Substitutions in a helical minibinder designed against ribosome-binding factor A

The starting design was a 71-residue minibinder modelled with two helices lying against ribosome-binding factor A from Deferribacter. All structures and outcomes were computed rather than measured, each effect coming from a comparison of predicted interfaces.

Target sequence: MEKGYRARRVSELIREELSKLIIYEVKDPLVKSVIITAVKVSNDLSLAKIYFRSYDLEMDLNDVLKGLNRSKGFLRENIKKSLRLKKIPSLEFYIDDVVDEGLKIDNIIKKLHDS

Starting binder sequence: DKKLREYIENFMKNVDKYMKRIEESPGSNSGEAKKLLYLIKYFKDFMSFHDKKKAKRLKKYEKELEKLISQ

Folding the sequences together gives this model.
């Protein structure tokens, strides 16, 4: 399909930088508990899909998503500066529902973290 | 740094809380156990880099959760 080397590398860099921004720079209480579980950048580098959860299992992830969307401009600008990208992907945030879907479908999803 | 430590402490505080809840009622907390295992698997490498003692505790929890889920 694609080699994806450049998109994969940018994905890793965005994940690292975004995690730092959440720890050090973000002030929104809804966003402070975020864990970035995956970043997938499109092959043309126009879009970054960012998957997240909260380390607080009782947190309403839809409220966290709203907080992330409010912070999107700030996050995108800081990623651009830190990574020195001429063109930065648009950021789209998604609730990581892998475990929630596994709970609905039964035990099949358990194999994700194993052999 | 101080903000990094606070983030790590808050993460562990939540993990410890949910582990205790799961251990107190193993059969009734299967969904919570799966959610917690998911978080631990994604965070343990980060923790190993920053706090080896807490990383060791996460690995212990990981093994315990895998056992509970597979029962």
């Amino acid at each position: 399909m694609e080699k994806g080397y450049r998109a994969r590398r940018v994905s890793e860099l965005i994940r690292e930088e975004l995690s730092k921004l959440i720890i050090y720079e973000v002030k929104d209480p809804l966003v402070k508990s975020v864990i970035i579980t995956a970043v997938k950048v499109s092959n043309d580098l126009s879009l970054a899909k960012i998957y997240f959860r909260s380390y607080d299992l009782e947190m309403d992830l839809n409220d966290v998503l709203k907080g992330l969307n409010r912070s999107k401009g700030f996050l995108r600008e800081n990623i651009k500066k830190s990574l020195r990208l001429k063109k930065i992907p648009s950021l789209e945030f998604y609730i990581d529902d892998v475990v929630d879907e596994g709970l609905k479908i039964d035990n099949i999803i358990k194999k994700l973290h194993d052999s | 740094d101080k903000k990094l430590r606070e983030y790590i402490e808050n993460f562990m505080k939540n993990v410890d809380k949910y582990m205790k809840r799961i251990e107190e009622s193993p059969g009734s907390n299967s969904g919570e156990a799966k959610k917690l295992l998911y978080l631990i698997k994604y965070f343990k490498d980060f923790m190993s880099f920053h706090d080896k003692k807490k990383a060791k505790r996460l690995k212990k929890y990981e093994k315990e959760l895998e056992k509970l889920i597979s029962q």

The binder's first helix ran from target Ile23 and Tyr24 to the target loop spanning Tyr55 to Glu58. Binder Tyr7, Asn10, Phe11 and Asn14 gathered around Tyr55, while Lys17, Tyr18 and Arg21 met the rest of that loop. The second helix covered target strand residues Ile35, Thr37 and Arg53 and reached the helix bearing Val98, Val99 and Leu103. Each mutant was made from, and compared with, the best design at that point, called the reference.

The N14Q/L39G mutant was predicted to underperform the reference by a wide margin. In the binder's first helix, Asn14 had rested against target Tyr55 and Asp56, and in the second, Leu39 had covered Tyr55 and Leu57. The mutant could not be placed on the target with confidence. Glycine removes a hydrophobic side chain and tends to loosen a helix, but its effect could not be separated from that of the longer amide at position 14.

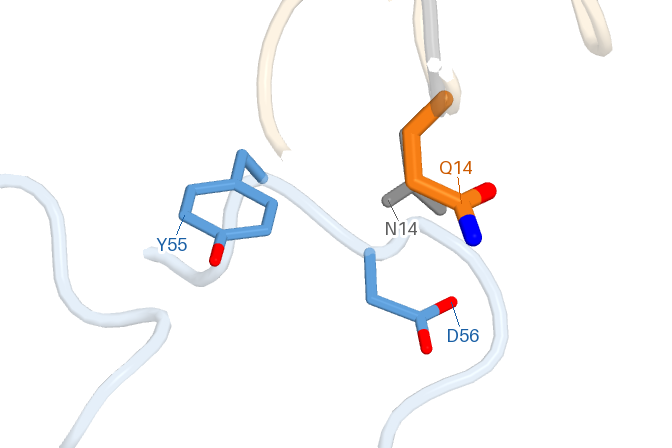
N14Q superposed on the reference pose near target Tyr55 and Asp56, with the old side chain gray, the new one orange and target residues blue. The close-ups each come from a single predicted structure, whose polar contacts are dashed; the description keeps to bonds found in a majority of the models.

With Y7Q swapped in, the design ended up a weaker predicted binder. Tyr7, in the binder's first helix, had lain against target Ile23 and Tyr55 and hydrogen-bonded to the backbone of Val34. No reliable binding mode emerged with glutamine, which can form hydrogen bonds but probably could not replace the ring's broad nonpolar surface.

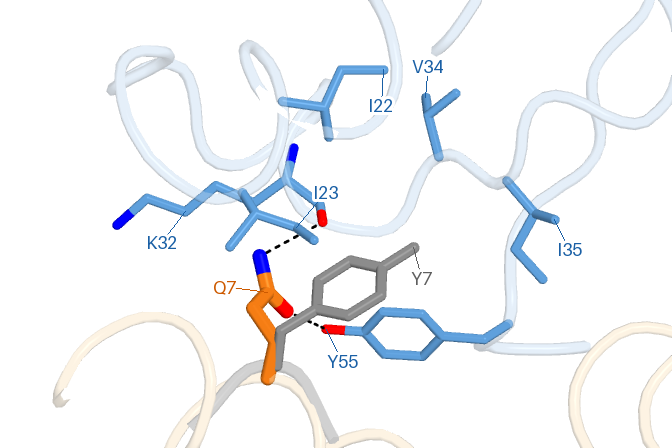
Y7Q among target Ile23, Val34, Ile35 and Tyr55.

For N10D, the binding outlook was likely positive. Binder Asn10 had simply leaned on target Tyr55, whereas aspartate kept that contact and added a hydrogen bond to it. A carboxylate is a good acceptor for a tyrosine hydroxyl, which may explain the gain. Elsewhere, binder Asp1 formed a hydrogen bond to target Tyr24, and binder Leu36 reached target Leu57. This mutant became the reference.

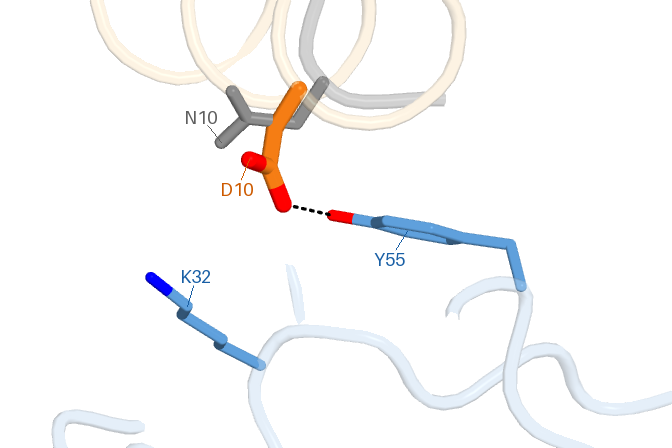
N10D beside target Lys32 and Tyr55.

Once Y7M was introduced, the modelled interaction weakened. Methionine still touched target Ile23 and Tyr55 but, lacking a hydroxyl, gave up the hydrogen bond to the Val34 backbone. The binder also lost the bond from Asp1 to target Tyr24 and the contact of Asn14 with Tyr55. Together with the glutamine result, this suggested that the site favored a ring and a polar tip in the same side chain.

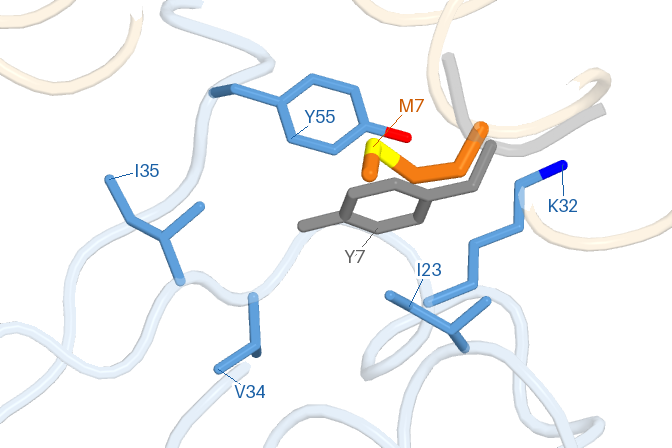
Y7M among target Ile23, Val34, Ile35 and Tyr55.

The computed verdict on Y18R was a large loss. Tyr18, in the binder's first helix, had rested along target Asp56, Leu57 and Glu58, hydrogen-bonding to Asp56 and to the backbone of the other two. Arginine might seem suited to this acidic loop, yet the mutant's position on the target was uncertain. A flat ring probably fitted here better than a flexible, charged chain.

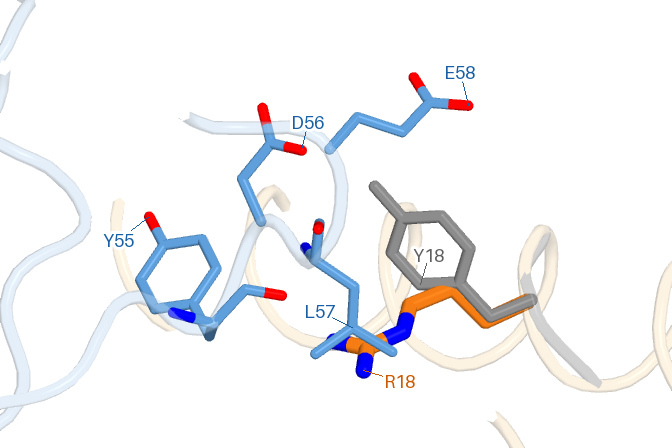
Y18R superposed on the reference pose along the target loop from Tyr55 to Glu58.

Y7N/R21L was predicted to fall far short of the reference. It replaced the binder tyrosine between target Ile23 and Tyr55 with a short amide, and removed the charge through which binder Arg21 had formed a salt bridge with target Glu58. No dependable pose was found. The result agreed with the earlier losses at position 7, but left the contribution of Arg21 unresolved.

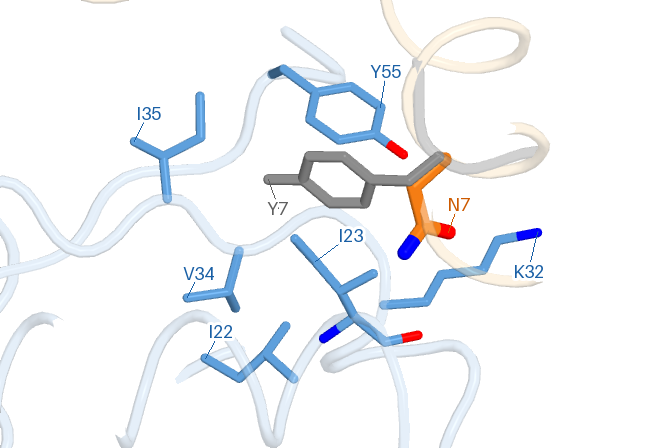
Y7N superposed on the reference pose near target Ile23, Val34 and Tyr55.

Swapping in N14G gave a much weaker predicted binder. Binder Asn14 had touched target Tyr55, and without its side chain the complex could not be modelled confidently. Glycine may both have left a gap beside the target ring and made the first helix less stable.

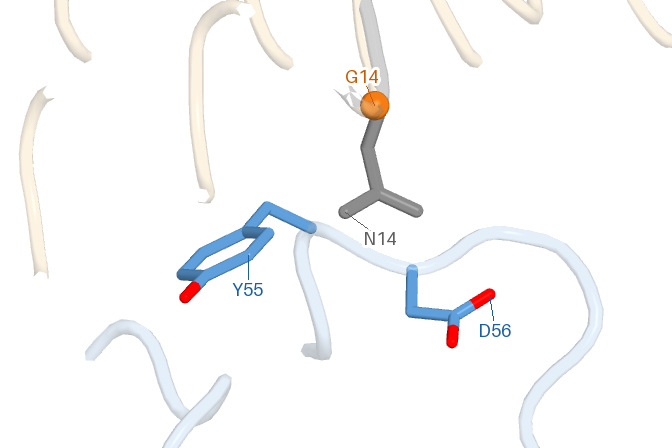
N14G superposed on the reference pose beside target Tyr55 and Asp56.

The binding outlook for L4S/K35Q was likely negative. Binder Leu4 had only grazed target Ile23 and Tyr24, and serine formed a hydrogen bond to Tyr24. In the second helix, Lys35 had lain across target Leu57 and Val99, close to the like charge of Arg53. Glutamine removed that charge but retained only the Leu57 contact. Binder Phe43 gained contact with target Tyr55, while binder Tyr7 and Tyr38 lost their hydrogen bonds to the Val34 backbone and Asp96, respectively. These losses may have outweighed the local benefits, though neither substitution could be singled out.

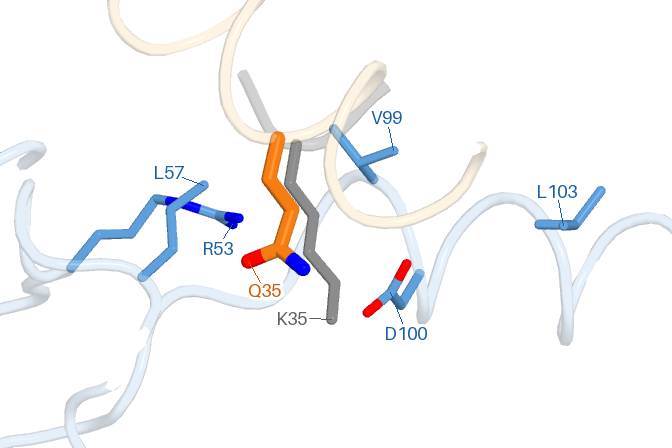
K35Q among target Arg53, Leu57, Val99 and Asp100.

Introducing G31P sharply weakened the computed interaction. Gly31, in the binder's second helix, had made only glancing contact with target Leu103, and the mutant had no well-defined placement. So faint a contact explained little, but proline may have distorted the backbone or crowded the target helix.

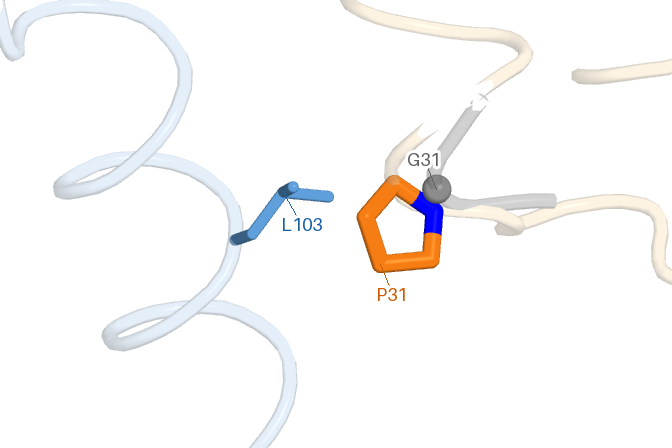
G31P superposed on the reference pose near target Leu103.

Y42H was judged a predicted gain. In the reference, Tyr42 of the binder's second helix had touched target Arg15, Ile35 and Thr37 and hydrogen-bonded to Arg15 and the Ile36 backbone. Histidine kept only the Thr37 contact, so the local interactions did not account for the improvement. The smaller ring may have let the helix settle differently, since binder Glu32 now reached target Leu57 and binder Phe46 met target Ile23. The substitution was carried forward.

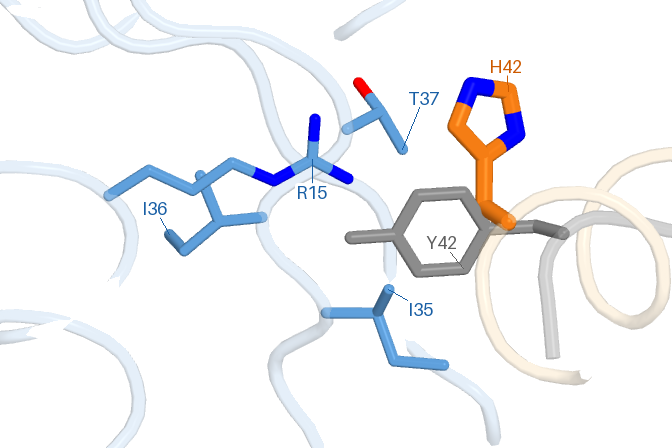
Y42H beside target Arg15, Ile35, Ile36 and Thr37.

N14H was predicted to perform far below the reference. Where binder Asn14 had touched target Tyr55, histidine lay against target Ile105 and Ile108, because the binder had adopted a different pose. The result therefore said little about how histidine would fit beside Tyr55 itself.

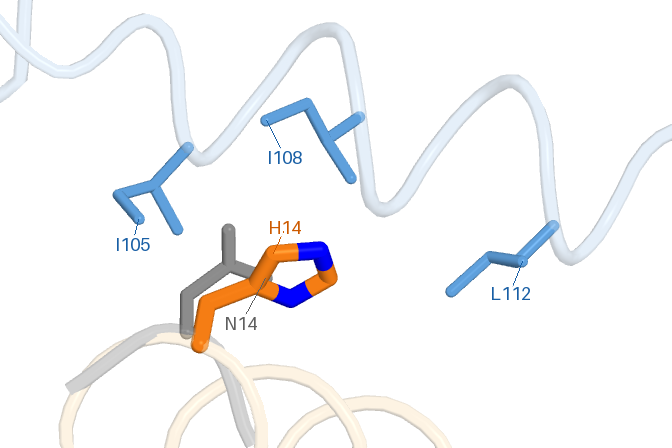
N14H near target Ile105, Ile108 and Leu112, with the reference binder superposed on the mutant's pose.

With L39I/F43I, the design became a stronger predicted binder. Both positions lay in the binder's second helix. Leu39 had contacted target Tyr55 and Leu57, whereas Ile39 contacted Ile35 and Tyr55, and Ile43 preserved the contact that Phe43 had made with Ile35. The compact, branched side chains may have fitted more closely around this hydrophobic strand residue. Neither was tested alone, and both entered the reference.

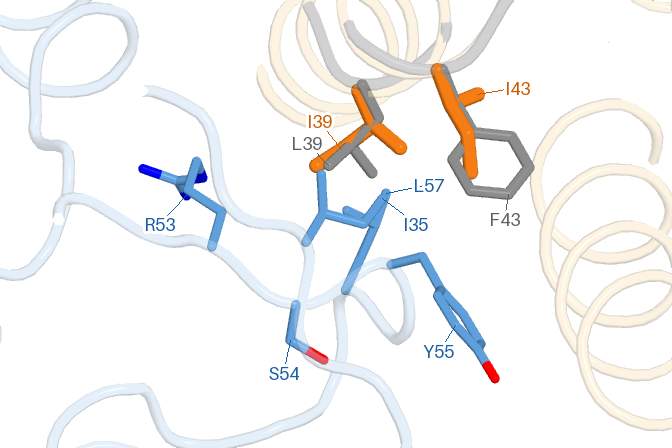
L39I and F43I near target Ile35, Tyr55 and Leu57.

For Y18F, the binding outlook was likely neutral. Phenylalanine lost the hydrogen bonds that binder Tyr18 had made to the target loop but still lay along Asp56, Leu57 and Glu58. Set beside the arginine result, this implied that the ring mattered more than its hydroxyl. The reference kept tyrosine.

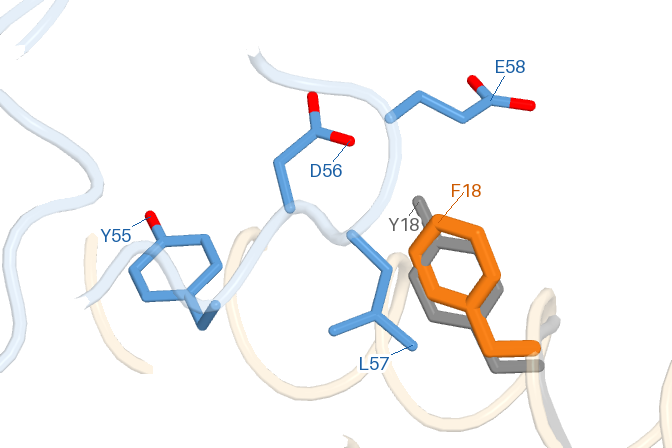
Y18F along the target loop from Tyr55 to Glu58.

After H42L was introduced, the modelled interaction weakened greatly. Binder His42 had rested on target Thr37, and the leucine mutant yielded no trustworthy pose. Since both tyrosine and histidine had been accommodated, the site may have preferred a flat ring with some polarity to a purely aliphatic group.

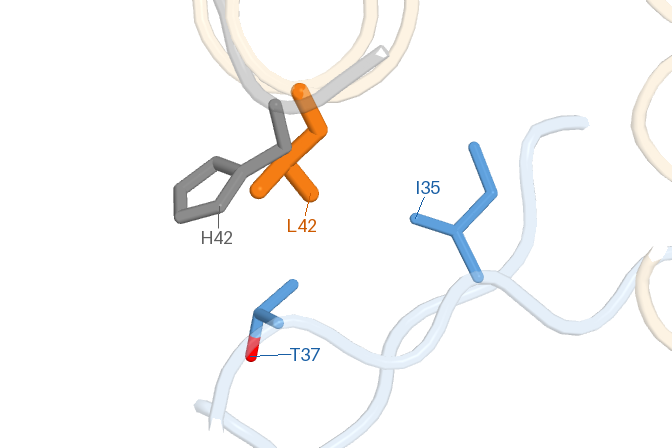
H42L superposed on the reference pose near target Ile35 and Thr37.

The verdict on G31R was a large predicted loss. A long, charged side chain replaced the binder glycine that had just brushed target Leu103, and the binding mode became uncertain. As proline had also fared badly, the position may have had little room for a side chain, although small ones such as alanine were not tried.

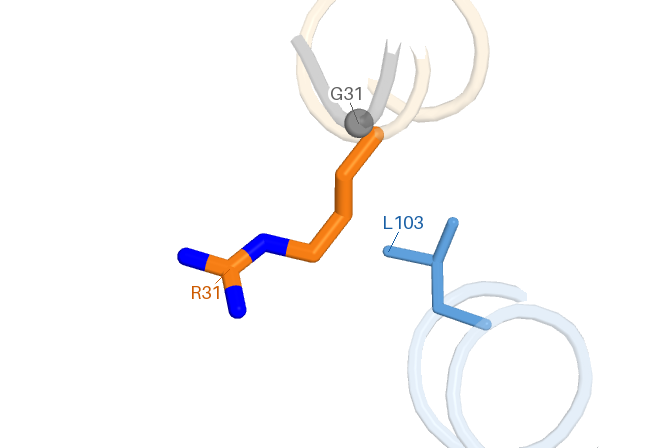
G31R superposed on the reference pose near target Leu103.

G31R/K35S was predicted to underperform the reference markedly. Alongside the arginine near target Leu103, serine removed the binder charge next to target Arg53 and most of the chain that had covered Leu57 and Val99. The mutant could not be positioned reliably. G31R alone had already caused a large loss, so the result showed only that serine did not rescue it.

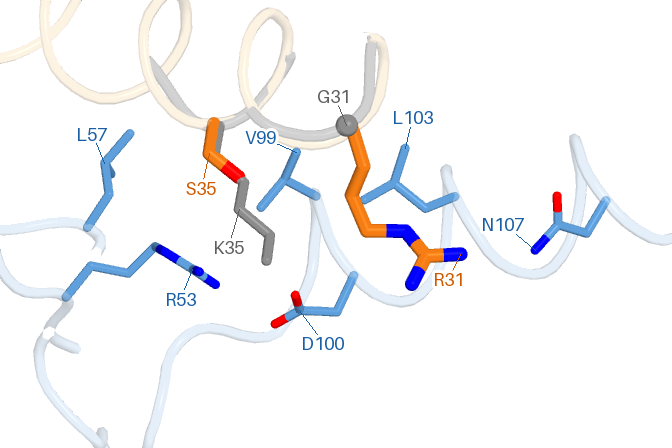
G31R and K35S superposed on the reference pose near target Arg53, Leu57, Val99 and Leu103.

Swapping in K3P/N14H produced a stronger predicted binder. Binder Pro3 touched target Tyr24 as lysine had, and His14 took over the contacts of asparagine with target Tyr55 and Asp56. Binder Tyr18 lost its hold on target Glu58, and binder Leu36 drew away from Leu57, so the contacts offered no clear reason for the gain. Proline is often well tolerated at the start of a helix, and histidine can lie flat against a tyrosine. However, N14H had fared very badly before Pro3, Ile39 and Ile43 were present, suggesting that its effect depended on context. The pair was carried forward.

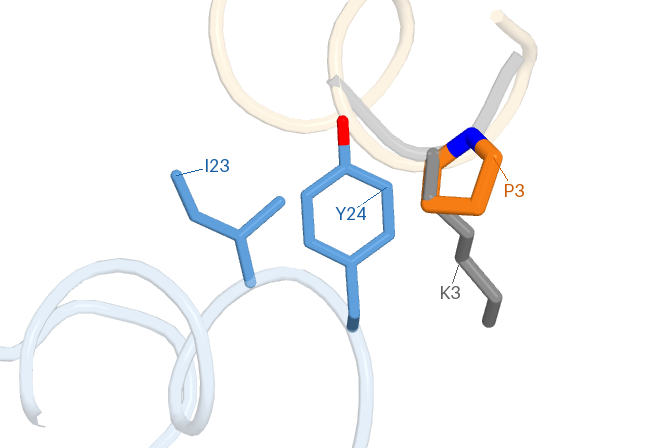
K3P beside target Ile23 and Tyr24.

The binding outlook for Y18F/F46W was likely neutral. Binder Phe18 again gave up the tyrosine's hydrogen bonds while lying along target Asp56, Leu57 and Glu58. In the second helix, Trp46 touched target Ile23 as phenylalanine had, and binder Leu36 regained contact with Leu57. The larger ring brought no evident benefit in this pairing, and neither substitution was kept.

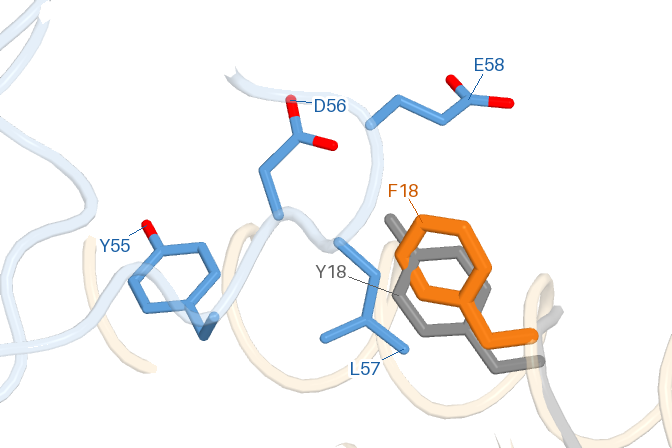
Y18F along target Tyr55, Asp56, Leu57 and Glu58.

The best design overall was thus the K3P/N14H mutant, which differed from the start by K3P/N10D/N14H/L39I/Y42H/F43I. Its interface was modelled with confidence, and its predicted binding was far better than that of the starting design.

Final binder sequence: DKPLREYIEDFMKHVDKYMKRIEESPGSNSGEAKKLLYIIKHIKDFMSFHDKKKAKRLKKYEKELEKLISQ

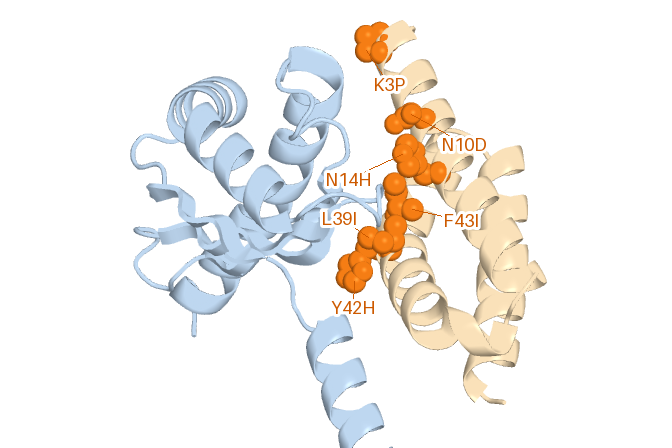
The whole final complex, with the target pale blue, the binder pale orange and side chains that differ from the start shown as orange spheres.

Overall, the predictions favored a binder that enclosed target Tyr55 and covered the neighboring Ile23 and Ile35. On the binder's first helix, this meant tyrosine at position 7 for its ring and its bond to the Val34 backbone, aspartate at 10 to hydrogen-bond with Tyr55, and an aromatic ring, with or without a hydroxyl, at 18. Position 14 suited asparagine, or histidine in the final background with Pro3. On the second helix, they favored glycine at 31, paired isoleucines at 39 and 43, and a small polar ring at 42. Binder Phe11, Tyr38 and the salt bridges from Lys17 and Arg21 to target Glu58 also carried the final interface, but were never changed in isolation. The predictions argued against glycine at 14, proline or arginine at 31, and the non-aromatic replacements tried at 7, 18 and 42.